# Nanobody variants against a PAS domain-containing protein

Target sequence: MALEWISAVNDTAYISLDKQGRVYVNSAARSLIGLPTNAPFQLTIGYDAAESCLVVAKPEKVKTDAQPFKFDKRAYSKAARRVLEGAGLEDRELPLRFFLIGDGEASKQPHLAYPKGTYAFSLS

Starting nanobody, numbered sequentially rather than by an antibody scheme: EVQLVESGGGVVQPGGSLRLSCAASGFTLKNQQVYWYRQAAGIERELIASINIFDKAEYVDSVKGRFTISRDNSENTMYLQMNSLRAEDTGLYYCAARARPSPKSGPFVRYWGQGTLVTVSS

Co-folded model of the target and the binder:
């Protein structure tokens, strides 16, 4: 019998779109990005269709006319359908989960040409 | 061990066609993000086509309408059909996939093939 110990903590960073139409940023992703705990925050969200990933940043880290998404103190935003529309995934059923690419900022990935301060989450 | 092996490269005349294949082993291509890249001499490798987990394809403008990415899940193989080839399509063509080393752990990483050479001679 091959014994494998299971950690009580799964610290994989992800963003999810749930069945209630909410976007959720988990605690590992919030810690990585530097977002507050138990306080509202904003994120600028983009989508790269060719890479099939969400690209997110704190609004002050990137230059764009796109309005940032507002998240409540529990790290939810009632915007999942808007994200699906922007990503060209509006025909997909929820839930969807996007897991971090690499282990840090997207600019550290040699094949991703995203600005500093951005983080990429893979459609999975 | 994850491997991607390209084949089907060769020499063709302008206006000709080639079909590249990329055989995957050590993981299943079904429901994975897969890509074709090309690299001309002295230029950085560029993404030219991709197909997402829902089989939606994306292309760069320079190949749109001429190239078609596809996959055959029963053969665990993806393809690039290249039509109306031009001299500027000459280069080394790589397939790639984004996958996790373990189903439930580790980051998504990019796996690369070794490349297959396409030469469009005038």
């Amino acid at each position: 019998m091959a014994l494998e110990w299971i950690s009580a903590v799964n610290d994989t960073a992800y963003i999810s779109l749930d069945k209630q139409g909410r976007v959720y940023v988990n605690s590992a992703a919030r810690s990585l990005i530097g977002l507050p705990t138990n306080a509202p925050f904003q994120l600028t969200i983009g989508y790269d269709a060719a890479e099939s990933c969400l690209v997110v940043a704190k609004p002050e880290k990137v230059k764009t006319d796109a309005q940032p998404f507002k998240f409540d103190k529990r790290a939810y935003s009632k915007a999942a359908r808007r994200v699906l529309e922007g990503a060209g995934l509006e025909d997909r059923e929820l839930p969807l989960r996007f897991f971090l690419i690499g282990d840090g900022e997207a600019s550290k990935q040699p094949h991703l040409a995203y600005p500093k301060g951005t983080y990429a989450f893979s459609l999975s | 061990e994850v491997q991607l092996v390209e084949s089907g490269g060769g020499v063709v005349q302008p206006g000709g066609s080639l079909r590249l294949s990329c055989a995957a082993s050590g993981f299943t291509l079904k429901n994975q993000q897969v890509y074709w890249y090309r690299q001309a001499a002295g230029i950085e490798r560029e993404l030219i086509a991709s197909i997402n987990i829902f089989d939606k394809a994306e292309y760069v403008d320079s190949v749109k309408g001429r190239f078609t990415i596809s996959r055959d899940n029963s053969e665990n193989t993806m393809y690039l059909q290249m039509n109306s080839l031009r001299a500027e399509d000459t280069g080394l063509y790589y397939c790639a996939a984004r996958a996790r080393p373990s189903p439930k752990s580790g980051p998504f990483v990019r796996y690369w093939g070794q490349g297959t050479l396409v030469t469009v001679s005038s």

All structures and outcomes here were computed rather than measured, with each mutation judged by how a structure prediction model scored the interface.

## Trial 1: I53T

I53T scored far below the starting design. In the nanobody's CDR2 loop, I53 had rested against target L123 and S124, whereas the variant could not be placed with confidence. Threonine is shorter and more polar than isoleucine, so it probably made a poor partner for the leucine.

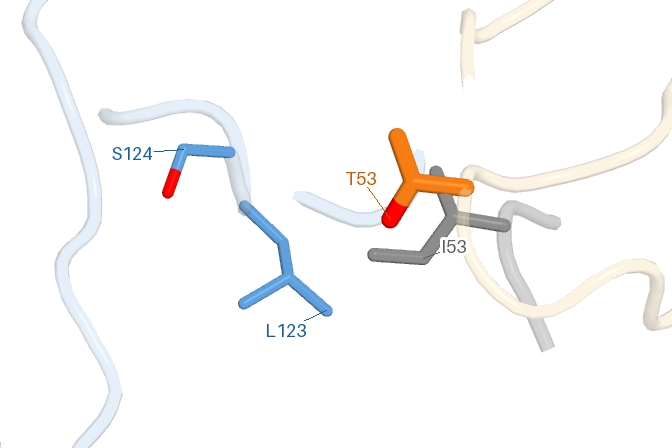
I53T beside target L123 and S124, with the old side chain gray, the new one orange and target residues blue. Only one of the repeated predictions is pictured each time, with dashes for its possible hydrogen bonds; the description keeps to bonds found in a majority of the models.

## Trial 2: N52M

The predicted effect of N52M, also in CDR2, was strongly negative. Binder N52 had only grazed target S52, yet methionine left the model with no reliable binding mode. That faint contact explains little, although a longer side chain may have lacked room.

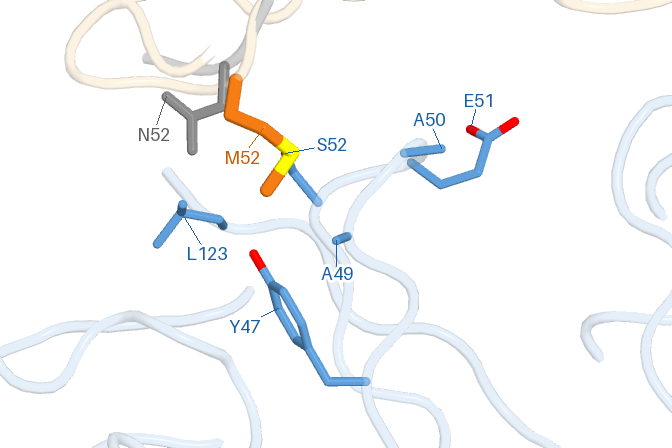
N52M laid onto the parent's pose, near target Y47, A49 to S52, and L123.

## Trial 3: K104G

K104G was predicted to bind better and became the parent. Neither residue at this CDR3 position kept a steady contact with the target, so the contacts do not explain the gain. Glycine allows backbone angles that other residues disfavor, which may have helped the loop settle.

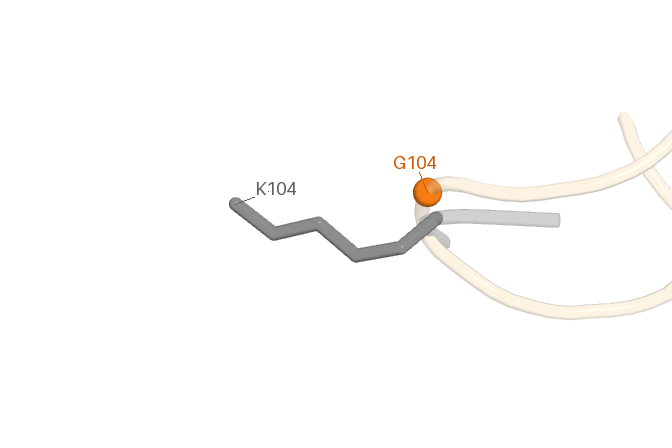
K104G, with no target residue close enough to be drawn.

## Trial 4: E58Y

E58Y scored above the parent and was carried forward with K104G. Both side chains at this CDR2 position lay against target A49 and A50. Alanines offer a small nonpolar surface and no charge to pair with glutamate, so an aromatic ring plausibly suited the same patch better.

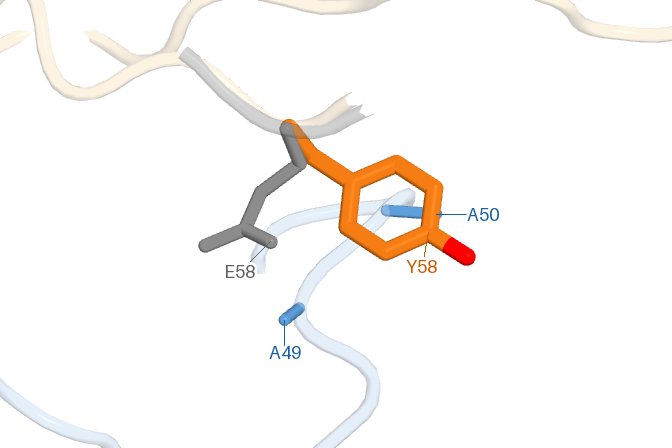
E58Y beside target A49 and A50.

## Trial 5: R98D

R98D was predicted to bind far more weakly. In the parent, CDR3 residue R98 formed a salt bridge with target E51, hydrogen-bonded to S122 and the backbone of E51 and S52, and leaned on I101 and S122. The variant had no dependable pose. Aspartate lacks arginine's reach and hydrogen-bond donors, and its charge probably repelled E51.

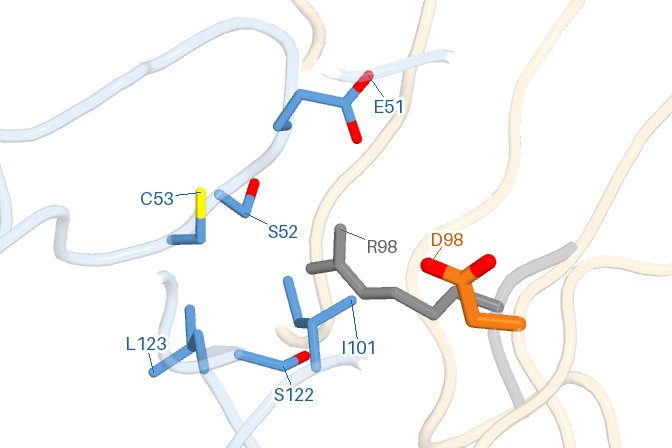
R98D laid onto the parent's pose, among target residues including E51, S52, I101 and S122.

## Trial 6: Y35F

Y35F scored about level with the parent and was not kept. Binder Y35, in CDR1, had both pressed against target E51 and hydrogen-bonded to it. Phenylalanine, which lacks the hydroxyl, retained only the packing.

Elsewhere, binder Q33 and R98 each lost a hydrogen bond to the target backbone, while binder G106 gained one to target T12 and binder P107 met target L100. Either the hydroxyl mattered little or these gains offset the losses.

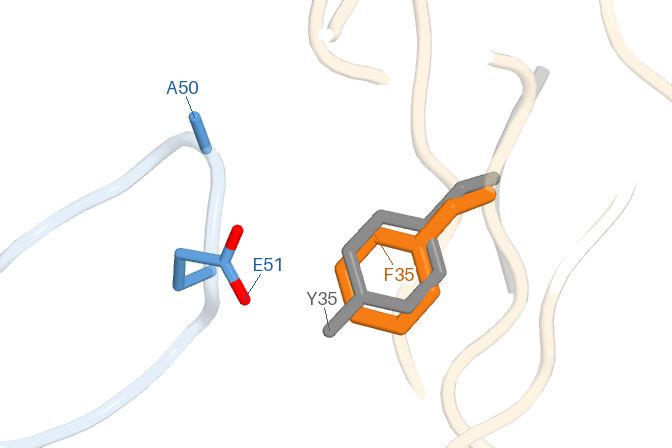
Y35F beside target A50 and E51.

## Trial 7: Y35R

Y35R was far inferior by the score. The tyrosine's contacts with target E51 gave way to an uncertain placement of the whole nanobody. Arginine might seem a natural partner for glutamate, but binder R98 and R110 already paired with E51. Together with Y35F, this suggested that the position needed an aromatic ring more than another positive charge.

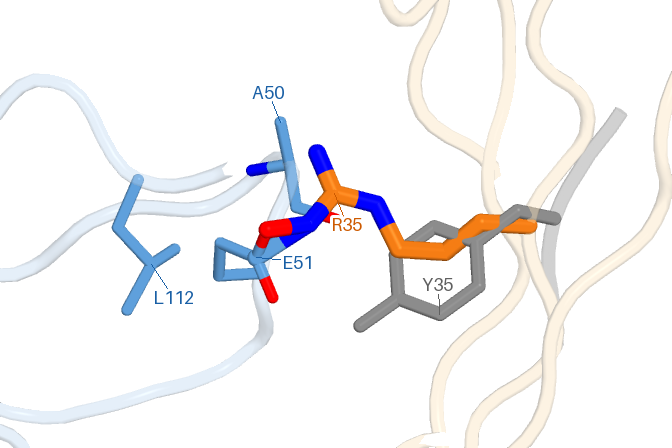
Y35R near target A50, E51 and L112.

## Trial 8: R98Q

R98Q scored below the parent. Glutamine still touched target I101 and hydrogen-bonded to S122, but lost the salt bridge to E51 and the bonds to the backbone of E51 and S52. Nearby, the hydrogen bond from binder Y35 moved to the backbone of target E51.

The penalty was smaller than with aspartate. That order fits a site where a neutral polar side chain can do part of the job, while the full set of contacts takes length and positive charge.

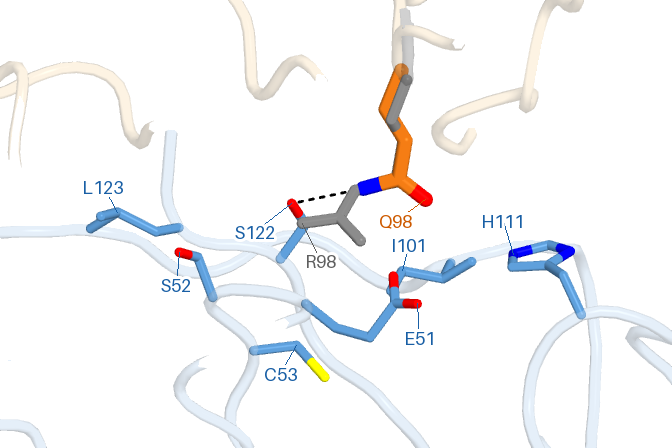
R98Q among target residues including E51, S52, I101 and S122.

## Trial 9: N52D

The predicted effect of N52D was negative. In this parent, binder N52 sat against target L123. Aspartate only brushed target S52 and L123, and binder F54 lost its contact with target L89.

The two side chains are nearly the same size, so the likely cost was placing a charge beside nonpolar surface. Since methionine had also scored poorly, the position seemed to prefer a small, neutral, polar residue.

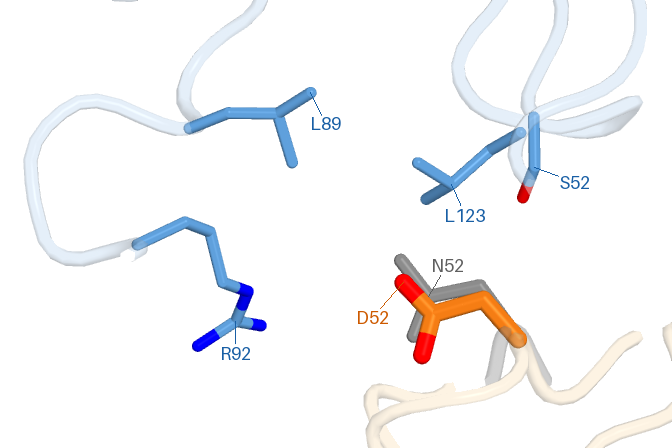
N52D near target S52, L89, R92 and L123.

## Trial 10: Q33T

With Q33T, the nanobody was predicted to bind far worse. From CDR1, Q33 had hydrogen-bonded to target S52 and the backbone of A50. Threonine bonded to target S124 instead. Binder R98 also picked up contacts with S124 while losing its packing on target S122, and binder I53 lost contact with S124.

The shorter side chain probably could not reach the original partners. New hydrogen bonds can thus accompany a much poorer score.

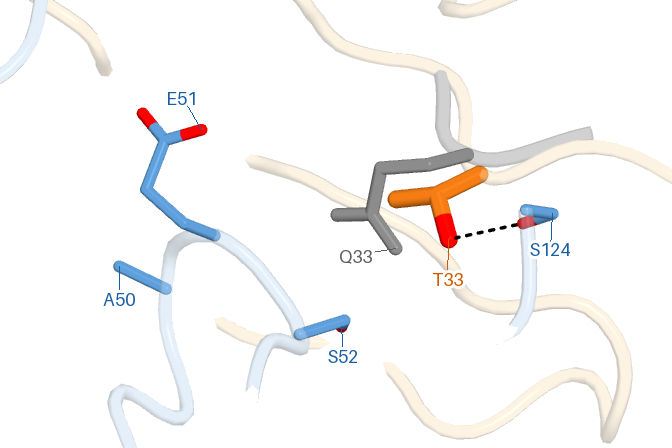
Q33T with target A50, E51, S52 and S124.

## Trial 11: N31G

N31G was superior by the score and joined K104G and E58Y in the parent. This CDR1 position had no stable target contact before or after, but the interface around it shifted. Binder Q33 now lay against target E51, framework Y37 met target H111, and binder N52 hydrogen-bonded to the backbone of target A49.

In exchange, binder L47 and S50 lost contacts with target A50, as did binder I53 with target S124. Glycine may have acted indirectly, letting the loops seat differently.

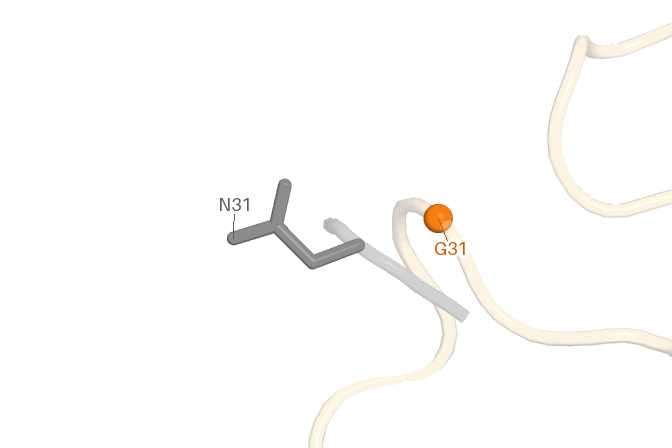
N31G, with no target residue near enough to appear.

## Trial 12: F108P

F108P had a strongly negative predicted effect. In CDR3, F108 had nestled among target F99, I101, S122 and L123, while its backbone hydrogen-bonded to the backbone of L100 and G102. No convincing complex emerged with proline. It lacks both the aromatic ring and a backbone NH, so it probably disrupted packing and backbone pairing together.

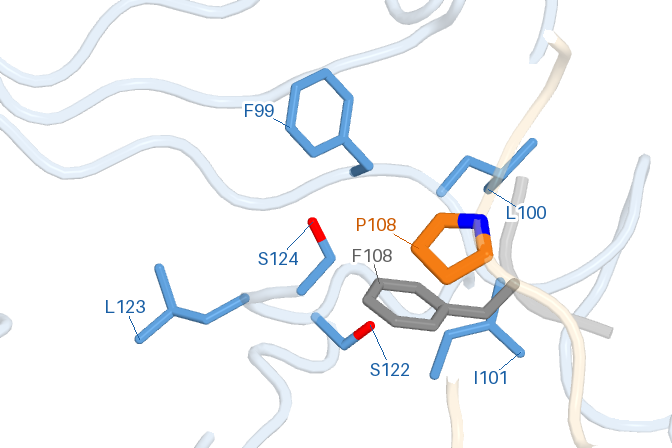
F108P beside target F99 to I101 and S122 to S124.

## Trial 13: P107Q

P107Q scored far below the parent. This CDR3 proline had lain against target L100 and G102. Glutamine contacted G102 and D103 instead, and the backbone of binder G106 lost its hydrogen bond to target T12. Proline's rigid ring may have both fitted against L100 and held this stretch of loop in shape.

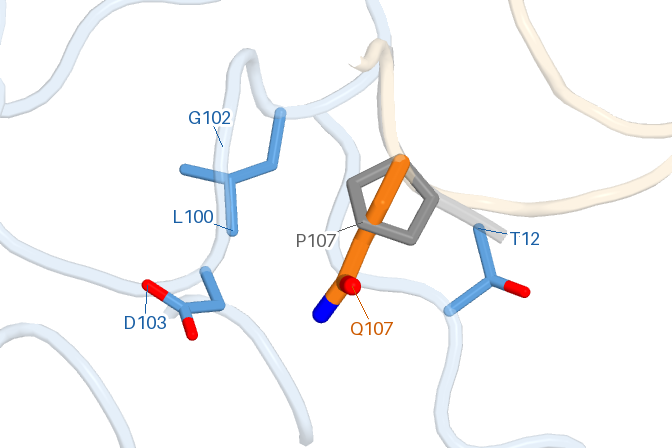
P107Q near target T12, L100, G102 and D103.

## Trial 14: P107D

P107D was predicted to bind much more weakly. Aspartate gave up proline's packing on target L100 and only skimmed G102 and D103. Binder Q33, Y37 and N52 also lost the contacts they had gained with N31G, while some older contacts returned.

Repulsion from target D103 may have contributed. However, neutral glutamine had also scored very poorly, so losing proline is the simpler shared explanation.

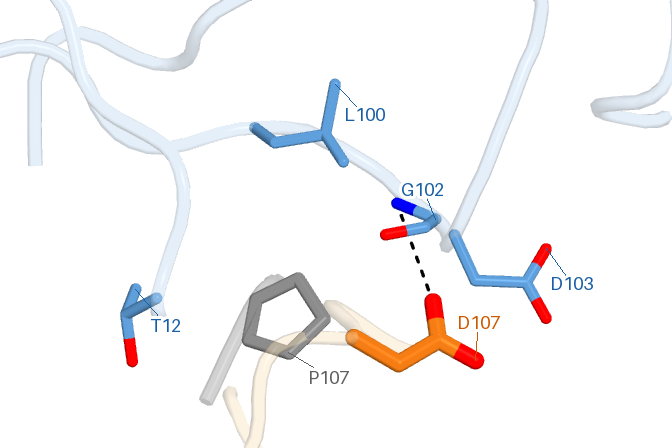
P107D near target T12, L100, G102 and D103.

## Trial 15: R100S

R100S was far inferior to the parent by the score. CDR3 residue R100 had rested on target F99, whereas serine made no lasting contact. The contacts gained with N31G again disappeared, although binder L47 and S50 returned to target A50. Arginine's long chain and flat guanidinium group suit an aromatic neighbor, and serine was probably too short to reach it.

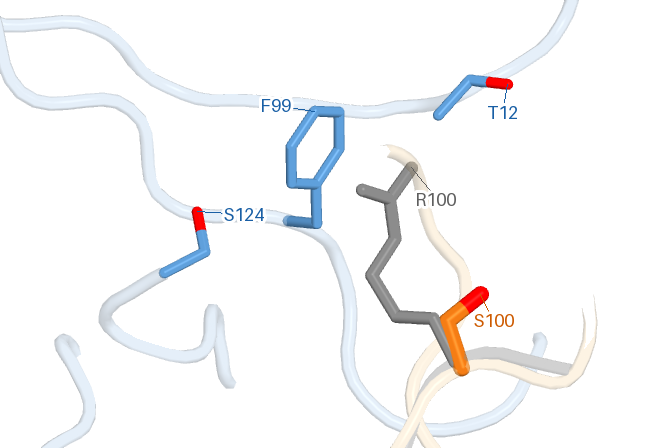
R100S with target T12, F99 and S124.

## The final design: N31G+E58Y+K104G

The best design was N31G+E58Y+K104G, from trial 11. It scored far above the start, and its interface was predicted with confidence.

Final sequence: EVQLVESGGGVVQPGGSLRLSCAASGFTLKGQQVYWYRQAAGIERELIASINIFDKAYYVDSVKGRFTISRDNSENTMYLQMNSLRAEDTGLYYCAARARPSPGSGPFVRYWGQGTLVTVSS

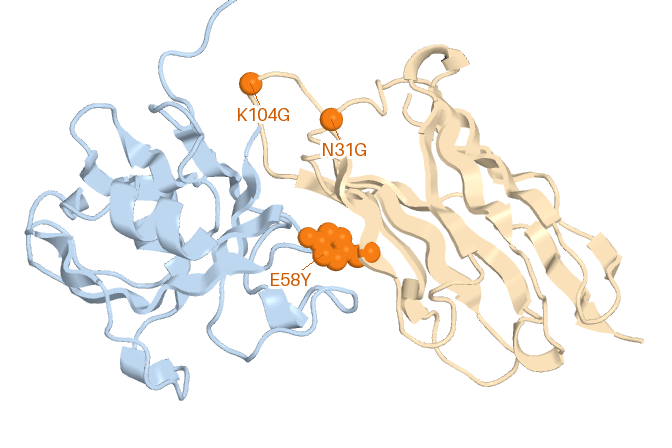
The whole final complex, with the target pale blue, the binder pale orange and the changes N31G, E58Y and K104G as orange spheres.

## What this target wants from a binder

The predictions favored a binder that engaged two patches. At the target's A49 to S52 segment, they preferred a long, positive side chain at binder position 98, which paired with target E51 alongside binder R110. They also favored glutamine's reach at binder position 33, an aromatic ring at 35 with or without the hydroxyl, and tyrosine over glutamate at 58. Small, neutral asparagine did best at 52.

At the patch formed by target F99 to G102, S122 and L123, the predictions favored close packing and backbone pairing. On the binder, this meant nonpolar I53, long R100, rigid P107 and aromatic F108 with its backbone NH available. Glycine was preferred at binder positions 31 and 104, outside direct contact, possibly because of loop shape.

The predictions argued against removing the positive charge at binder position 98, shortening 33 or 100, making 53 smaller and polar, or replacing the proline at 107. They also disfavored arginine at 35, a longer or acidic residue at 52, and proline at 108.